The target is a YbjN domain-containing protein from Ancrocorticia populi, or possibly one domain of it.

Target sequence: MFGKKRERVIDDWQSLQDALIGDMDAEETGSGALSFTVEWKTEKRKRTVTVAYAPVGELGQIAYITAPIIESPRDAQVREAMEEAAKFLEGGVVFADGALSLRSSLPFQGMTRSGILRVIRQVAANADVLAASFEEEDEVAS

Starting design, a 93-residue minibinder: SEEEKKKLIKELAEAAKKGDLKKQLKVALKLMEEFGADSHDDLFNKVFDLGISDENGSPKERAAALNFISYLIVNPEYRFKSLEEFKEYVESQ

The two are predicted to dock like this:
Amino acid sequence: MFGKKRERVIDDWQSLQDALIGDMDAEETGSGALSFTVEWKTEKRKRTVTVAYAPVGELGQIAYITAPIIESPRDAQVREAMEEAAKFLEGGVVFADGALSLRSSLPFQGMTRSGILRVIRQVAANADVLAASFEEEDEVAS
Amino acid sequence: SEEEKKKLIKELAEAAKKGDLKKQLKVALKLMEEFGADSHDDLFNKVFDLGISDENGSPKERAAALNFISYLIVNPEYRFKSLEEFKEYVESQ
């Protein structure tokens, strides 16, 4: 961490919300969650990211970072996602409401704004690997 | 150049696939020089933003490069005080 200037830390959910709204144009979704879009314009790709406040007892300030992979996955896609996600530093596969997503739980209190954004971006990029692969498969199959 | 940046990202992804730590470190240093990054955090953001610019790259190669850069950021063994210290470390490997 070279030449790092002192950066403000995020101490609570309100501070995290303010940072994401300012930096990522995040929008509140009404249940202690923010949503925003990561775009790769030259690839014409988007990845929605949700950051949900999930305080857990005495563990304190926790957020779930979730990025979608695919809705209504085939069994083979679920298996492939689990195998590929074993290689990821950030994000594990979750299956809920008929869809696959990549999710990381982040104890964010005391982290810098840039450190939190790095984790978010990493989850988005990892989810995009899986989403791109499955989109390509489905295009060929059709 | 943008072509050199893409080439180095592919090299980093290939080295990561092989588990070649020495090569990953050498390529990460070259990436810092090519992007003009002054920290591993700065490099992460610049590599991530390359995928948002007019550059073409595969999501898998980008993610592999970002994974290794993040590994350098979070691992206490790679907590260097300057780019020169990182360069000296890489060259000693």
């Amino acid at each position: 961490m070279f030449g790092k200037k002192r950066e403000r830390v995020i101490d609570d959910w309100q501070s995290l919300q303010d940072a994401l709204i300012g930096d990522m144009d995040a929008e509140e979704t009404g249940s202690g969650a923010l949503s925003f879009t990561v775009e790769w314009k030259t690839e014409k790709r988007k990845r929605t990211v949700t950051v949900a406040y999930a305080p857990v007892g005495e563990l304190g300030q926790i957020a779930y970072i979730t990025a979608p992979i695919i809705e209504s996955p085939r069994d083979a896609q679920v298996r492939e996602a689990m195998e590929e996600a074993a290689k990821f530093l950030e994000g594990g596969v979750v299956f809920a409401d008929g869809a696959l997503s990549l999710r990381s739980s982040l104890p964010f209190q005391g982290m810098t704004r840039s450190g939190i954004l790095r984790v978010i971006r990493q989850v988005a990029a990892n989810a995009d690997v899986l989403a791109a692969s499955f989109e390509e498969e489905d295009e060929v199959a059709s | 150049s943008e072509e050199e940046k893409k080439k180095l990202i592919k090299e980093l992804a290939e080295a990561a696939k092989k588990g070649d730590l020495k090569k990953q470190l050498k390529v990460a240093l070259k990436l810092m020089e090519e992007f003009g990054a002054d920290s591993h955090d700065d490099l992460f953001n610049k590599v991530f933003d390359l995928g948002i610019s007019d550059e073409n790259g595969s999501p898998k190669e980008r993610a592999a490069a970002l994974n290794f850069i993040s590994y350098l950021i979070v691992n206490p063994e790679y907590r260097f005080k300057s780019l020169e210290e990182f360069k000296e470390y890489v060259e000693s490997q």

The target's site includes a strand bearing V38 and W40, the adjoining K41, T42 and E43, a helical stretch from S114 to A132, and the N-terminal M1 and F2. The structures and binding outcomes described here are all computed predictions, not measured results. Each trial mutates the running best, initially the starting design.

## Trial 1

What happens with F48->V in helix 3 and F86->P in helix 5?

The pair ranks far lower. Originally, binder F48 rests against target V38, W40 and R121, and binder F86 against target F2. The mutant cannot be placed reliably. Valine may leave a gap and proline may disrupt its helix, but their effects are not separated.

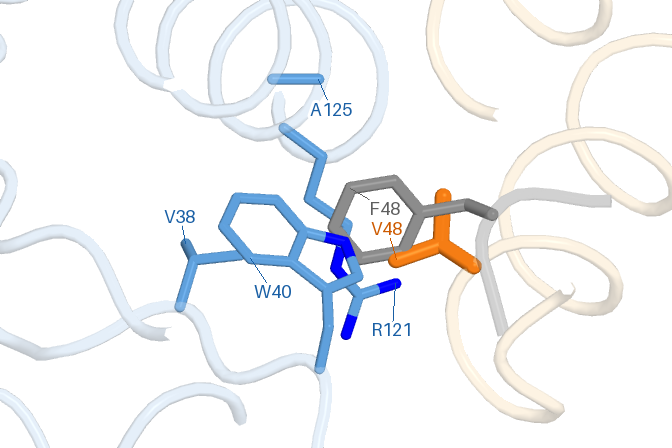
F48->V is shown with the old side chain gray, the new one orange, and target V38, W40, R121 and A125 blue. Here and below, any dashes link polar atoms that lie close in one sampled model; the description keeps to bonds found in a majority of the models.

## Trial 2

How do P59->Y in helix 4 and R79->Q in a loop fare?

They score far below the running best. Position 59 leaves target V129 for E43 and R45, while position 79 still only grazes target M1. The bulky tyrosine seems the likelier cause.

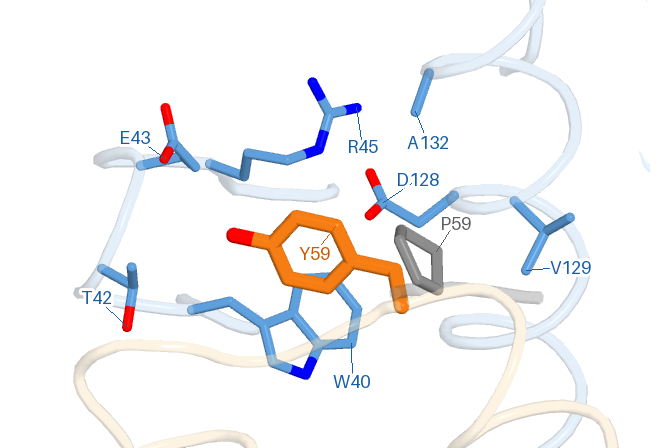
P59->Y is shown near target E43, R45 and V129.

## Trial 3

What about F48->L with K60->R in helix 4?

The calculation strongly disfavors them and finds no reliable pose. Binder K60 only skims target E84 and V129, so losing the well-packed ring at 48 probably matters more, even though leucine is also hydrophobic.

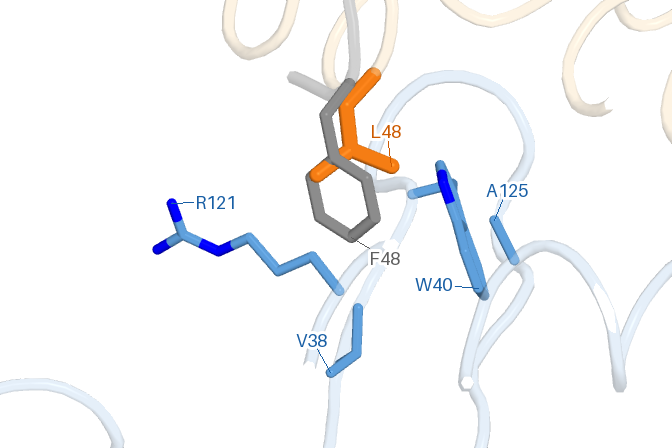
F48->L is shown with target V38, W40 and R121.

## Trial 4

What follows from N45->Y in helix 3 and F80->W in a loop?

The design is predicted to bind worse. Position 45 trades a hydrogen bond to target R121 for packing. Position 80 loses its backbone hydrogen bond with target M1 and its packing against target F2, which binder M32 and F86 also release. Either mutation could be responsible.

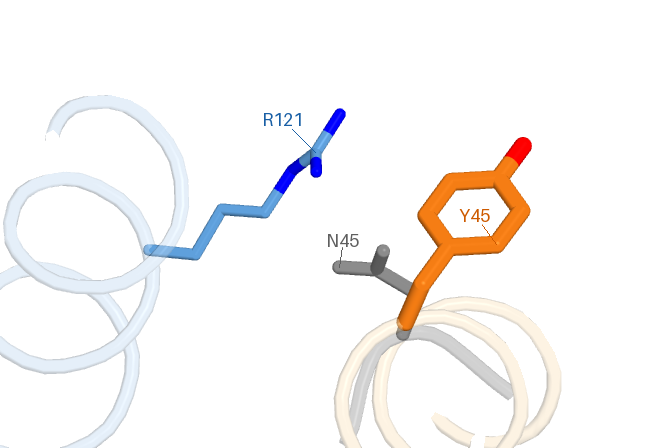
N45->Y is shown beside target R121.

## Trial 5

How does F48->A do alongside the loop mutation G57->L?

It ranks far lower. Alanine hardly reaches target W40 and R121 and loses V38, while position 57 stays at the fringe of target E43. The missing ring is the likely explanation.

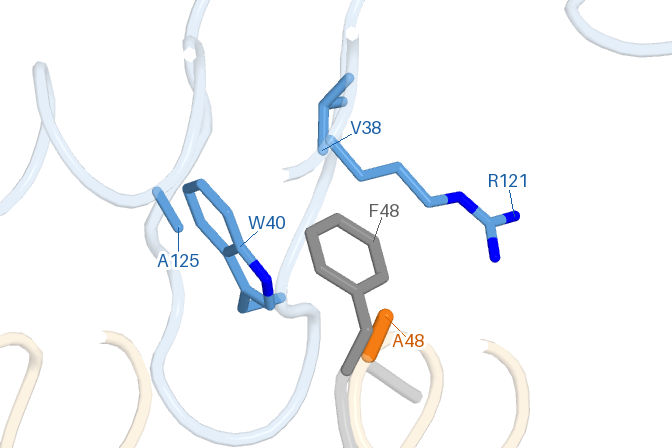
F48->A is shown with target V38, W40 and R121.

## Trial 6

What does V74->L in helix 4 do?

The ranking is about unchanged, so valine stays. The longer leucine lies against target R118, which valine only brushes, but this added contact brings no clear predicted benefit.

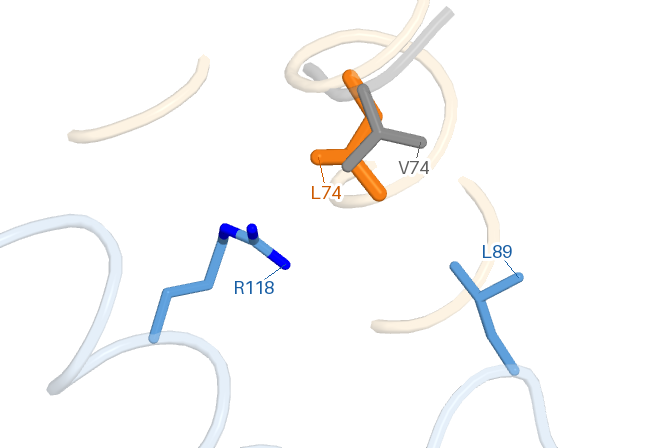
V74->L is shown near target L89 and R118.

## Trial 7

And L66->Q, also in helix 4?

It scores below the running best. Both side chains only graze target A125, but other contacts shift. Binder D41 and N45 gain contacts around target S114, L117 and R118, while binder P59 leaves target V129 and binder R62 loses its salt bridge to target D128. The nonpolar leucine may help position helix 4.

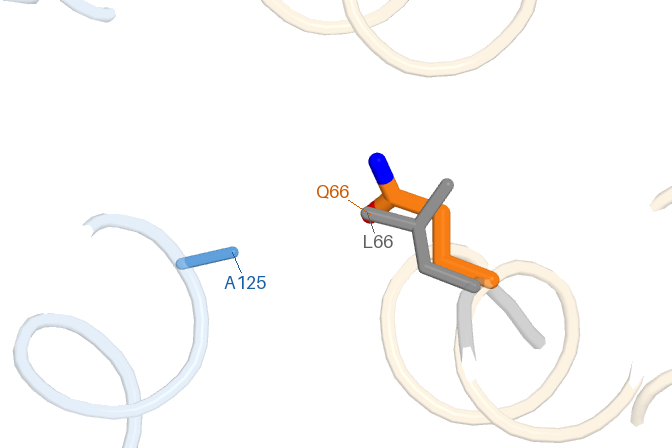
L66->Q is shown beside target A125.

## Trial 8

What does F48->I do alone?

It is predicted to bind far worse, with no dependable pose. This isolates position 48: hydrophobicity is not enough. A flat ring probably fits against target V38, W40 and R121 in a way that branched isoleucine cannot.

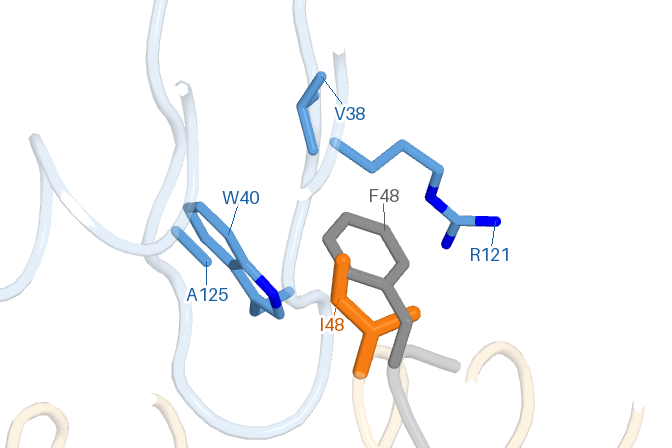
F48->I is shown with target V38, W40 and R121.

## Trial 9

How do F44->E and F48->D, both in helix 3, fare?

They are strongly disfavored by the calculation, which cannot settle on a complex. Binder F44 originally lies along target R118, R121 and Q122. Acids might seem suited to arginines, but these arginines apparently serve as packing surfaces for rings. Changing F48 could explain the result alone.

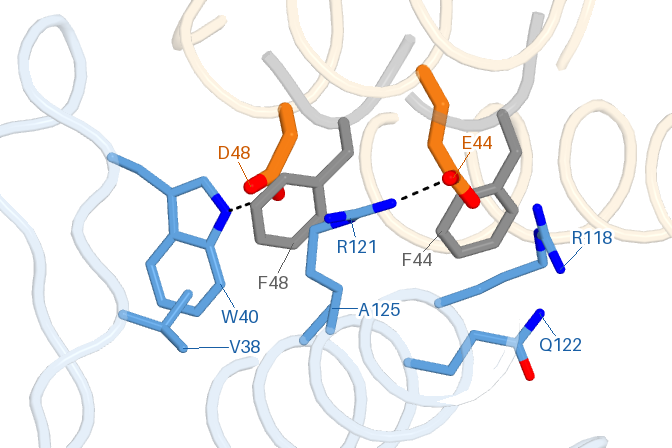
F44->E and F48->D are shown with target W40, R118, R121 and Q122.

## Trial 10

What is the effect of the loop mutation D38->E?

It scores about level and is not kept. Both acids make only glancing contact with target F2, so a longer side chain of the same charge probably has little to alter.

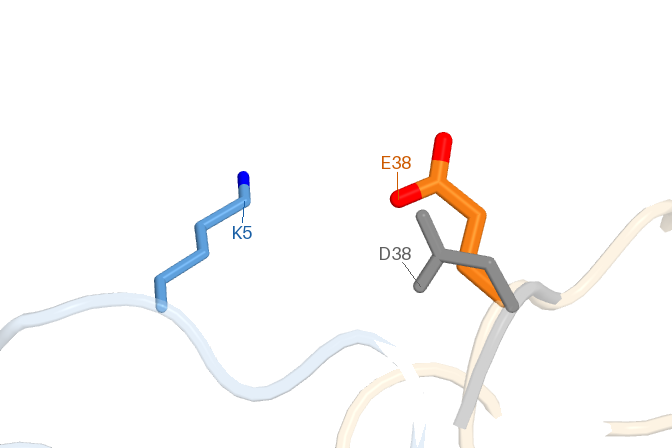
D38->E is shown near target K5.

## Trial 11

What about S82->Y, in another loop?

It ranks far lower. Serine only brushes target F2, yet with tyrosine that contact disappears and binder M32, S39 and H40 all lose F2 too. The large ring may disturb the pocket around F2. A new salt bridge from binder D41 to target R118 does not compensate.

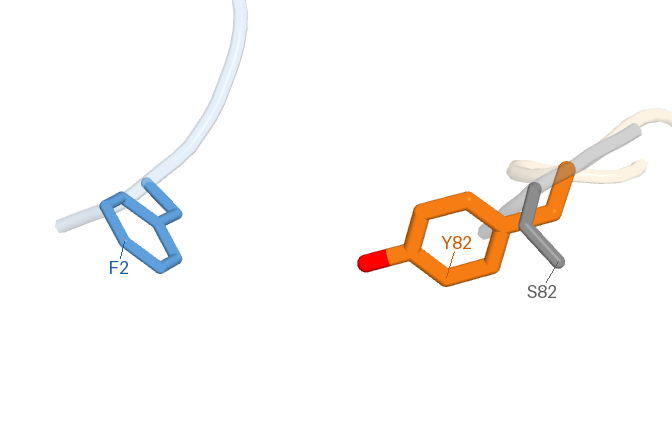
S82->Y is shown beside target F2.

## Trial 12

How does N45->Y fare with the loop mutation E55->R?

The pair scores below the running best. Tyrosine again replaces the hydrogen bond to target R121 with packing. Position 55 loses its backbone hydrogen bond to target T42 and merely skims target E136. N45->Y is common to two setbacks, which suggests a cost without isolating it.

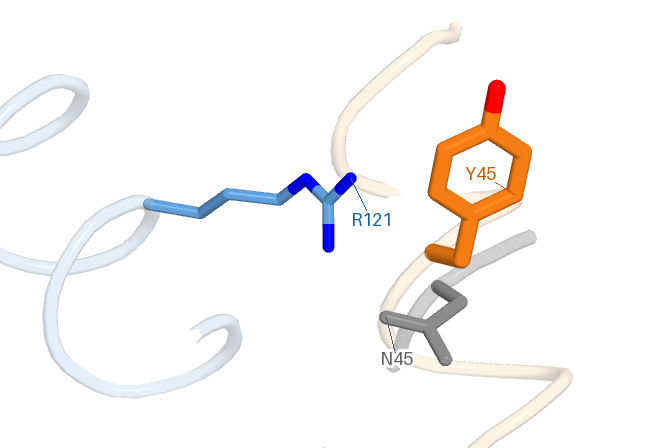
N45->Y is shown with target R121.

## Trial 13

What does I52->V in helix 3 do?

It is predicted to bind better and becomes the running best. Isoleucine leans on target W40, whereas valine makes a backbone hydrogen bond to target E43. The smaller side chain may let the binder settle closer to this segment.

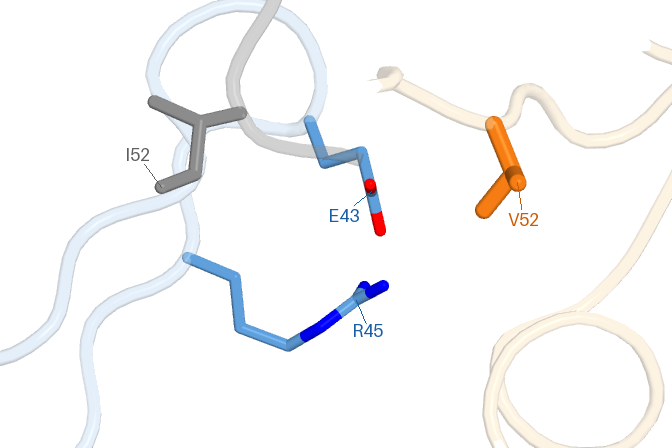
I52->V is shown near target E43 and R45, with the old binder laid onto the new pose.

## Trial 14

What follows from V74->K in helix 4 and L83->K in helix 5?

The design ranks far lower. This is despite new salt bridges from binder K74 to target E90 and binder D41 to target R118. Position 83 still contacts target F2, so a charge beside that nonpolar ring may be costly, though neither lysine is tested alone.

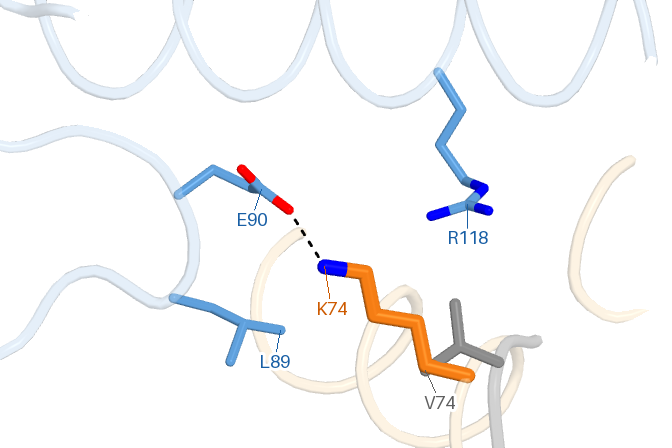
V74->K is shown with target L89, E90 and R118.

## Trial 15

How do F48->Y and S82->Y do together?

They score far below the running best, and no trustworthy pose emerges. Since S82->Y is already very costly alone, this says little about tyrosine at 48.

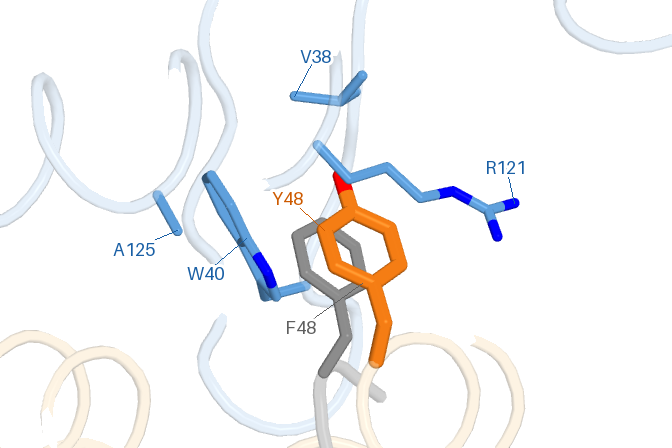
F48->Y is shown with target V38, W40 and R121.

## Trial 16

What about G51->L in helix 3 with the loop mutation R79->N?

The calculation favors the pair, and both join V52 in the running best. Binder L51 only grazes target W40, whereas glycine skims T42 and E43, and binder N79 just reaches target M1. Elsewhere, binder D41 gains a salt bridge to target R118, and binder N45 engages target L117 and the S114 backbone. Binder K60 loses both a salt bridge to target E84 and a like-charge approach to target K87. Leucine may steady the helix better than glycine, but neither mutation can be credited alone.

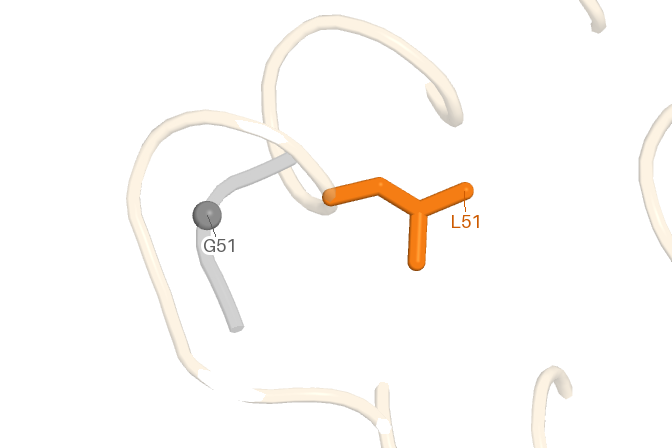
G51->L is shown with the old binder laid onto the new pose and no target residue close enough to draw.

## Trial 17

What does E55->R do by itself?

It ranks about the same and is not carried forward. Arginine keeps the packing against target T42 and adds a backbone hydrogen bond. Charge seems unimportant here, which points toward N45->Y in trial 12, although the background differs.

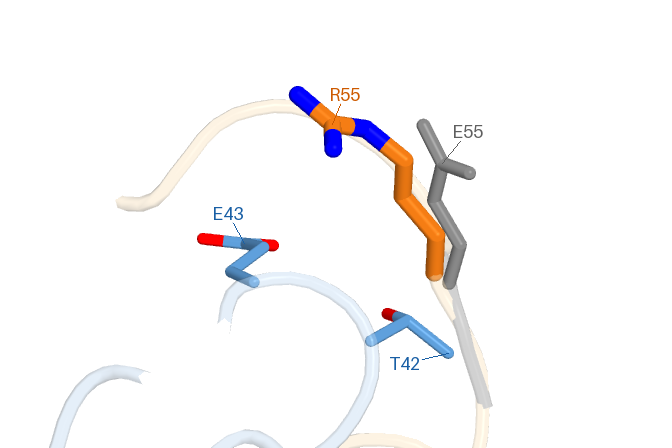
E55->R is shown near target T42 and E43.

## Trial 18

How do F48->Y and S53->Y, both in helix 3, fare?

They score about level, and the running best stands. Binder Y48 retains target R121 but loses V38. Binder Y53, replacing a serine that scarcely makes contact, engages target K41 and T42, and binder V52 gains contacts there too. Meanwhile, binder D41 and N45 lose their gains from trial 16. A different ring at 48 is thus tolerated here, perhaps because gains offset losses.

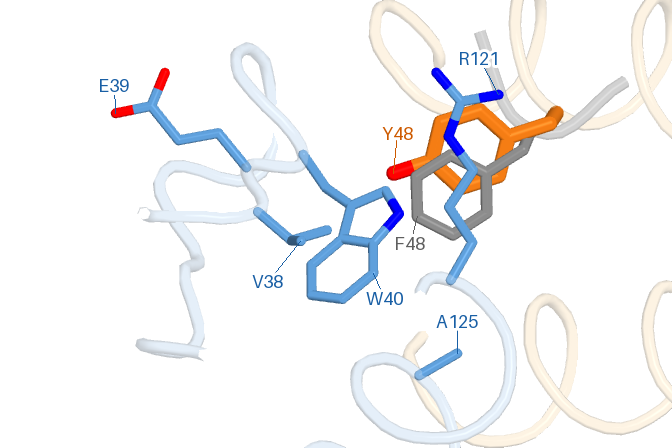
F48->Y is shown with target V38, E39, W40 and R121.

## Trial 19

What is the effect of M32->L in helix 2?

Predicted binding is essentially unchanged, so methionine stays. Either nonpolar side chain rests against target F2. Binder R62 loses its salt bridge to target D128 without evident cost.

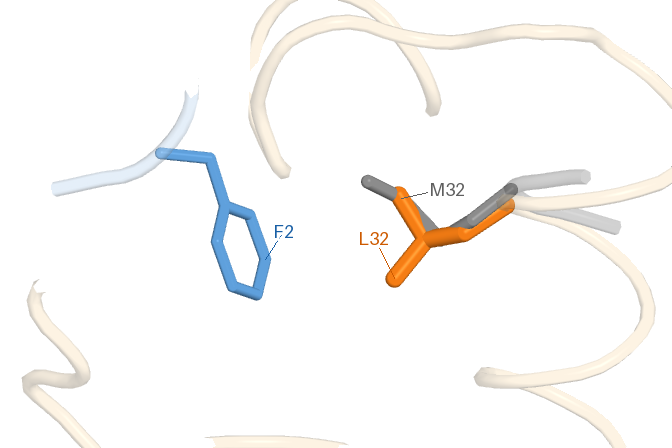
M32->L is shown beside target F2.

## What this target wants

The overall best carries I52->V, G51->L and R79->N. It ranks far higher than the start, and its interface is predicted with confidence.

Final sequence: SEEEKKKLIKELAEAAKKGDLKKQLKVALKLMEEFGADSHDDLFNKVFDLLVSDENGSPKERAAALNFISYLIVNPEYNFKSLEEFKEYVESQ

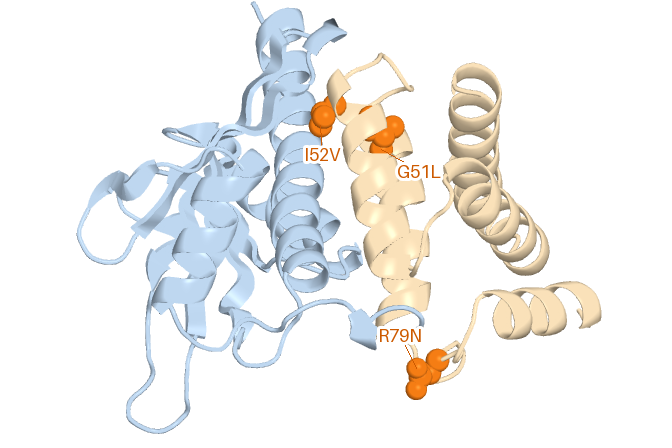
The final complex is shown with the target pale blue, the binder pale orange and the mutated side chains as orange spheres.

The predictions favor an aromatic ring at binder position 48, against target V38 and R121. Beside it, binder F44 covers target R118, R121 and Q122, and the small, polar binder N45 hydrogen-bonds to target R121 and S114. They also favor valine over isoleucine at 52, near target W40, and binder L51 together with N79.

Charged residues surround this core in the model: binder D41 and D49 pair with target R118 and R121, and binder R62 with target E43 and D128, though none is tested by mutation. Binder P59 rests on target V129 and A132, while binder M32, H40 and F80 cradle target F2.

The calculations disfavor designs with aliphatic or acidic residues at 48, glutamine at 66 or tyrosine at 82. Less certainly, because the mutations come in pairs, they argue against tyrosine at 45 or 59 and against added bulk or charge around target F2. An extra salt bridge or packing contact does not by itself ensure better predicted binding.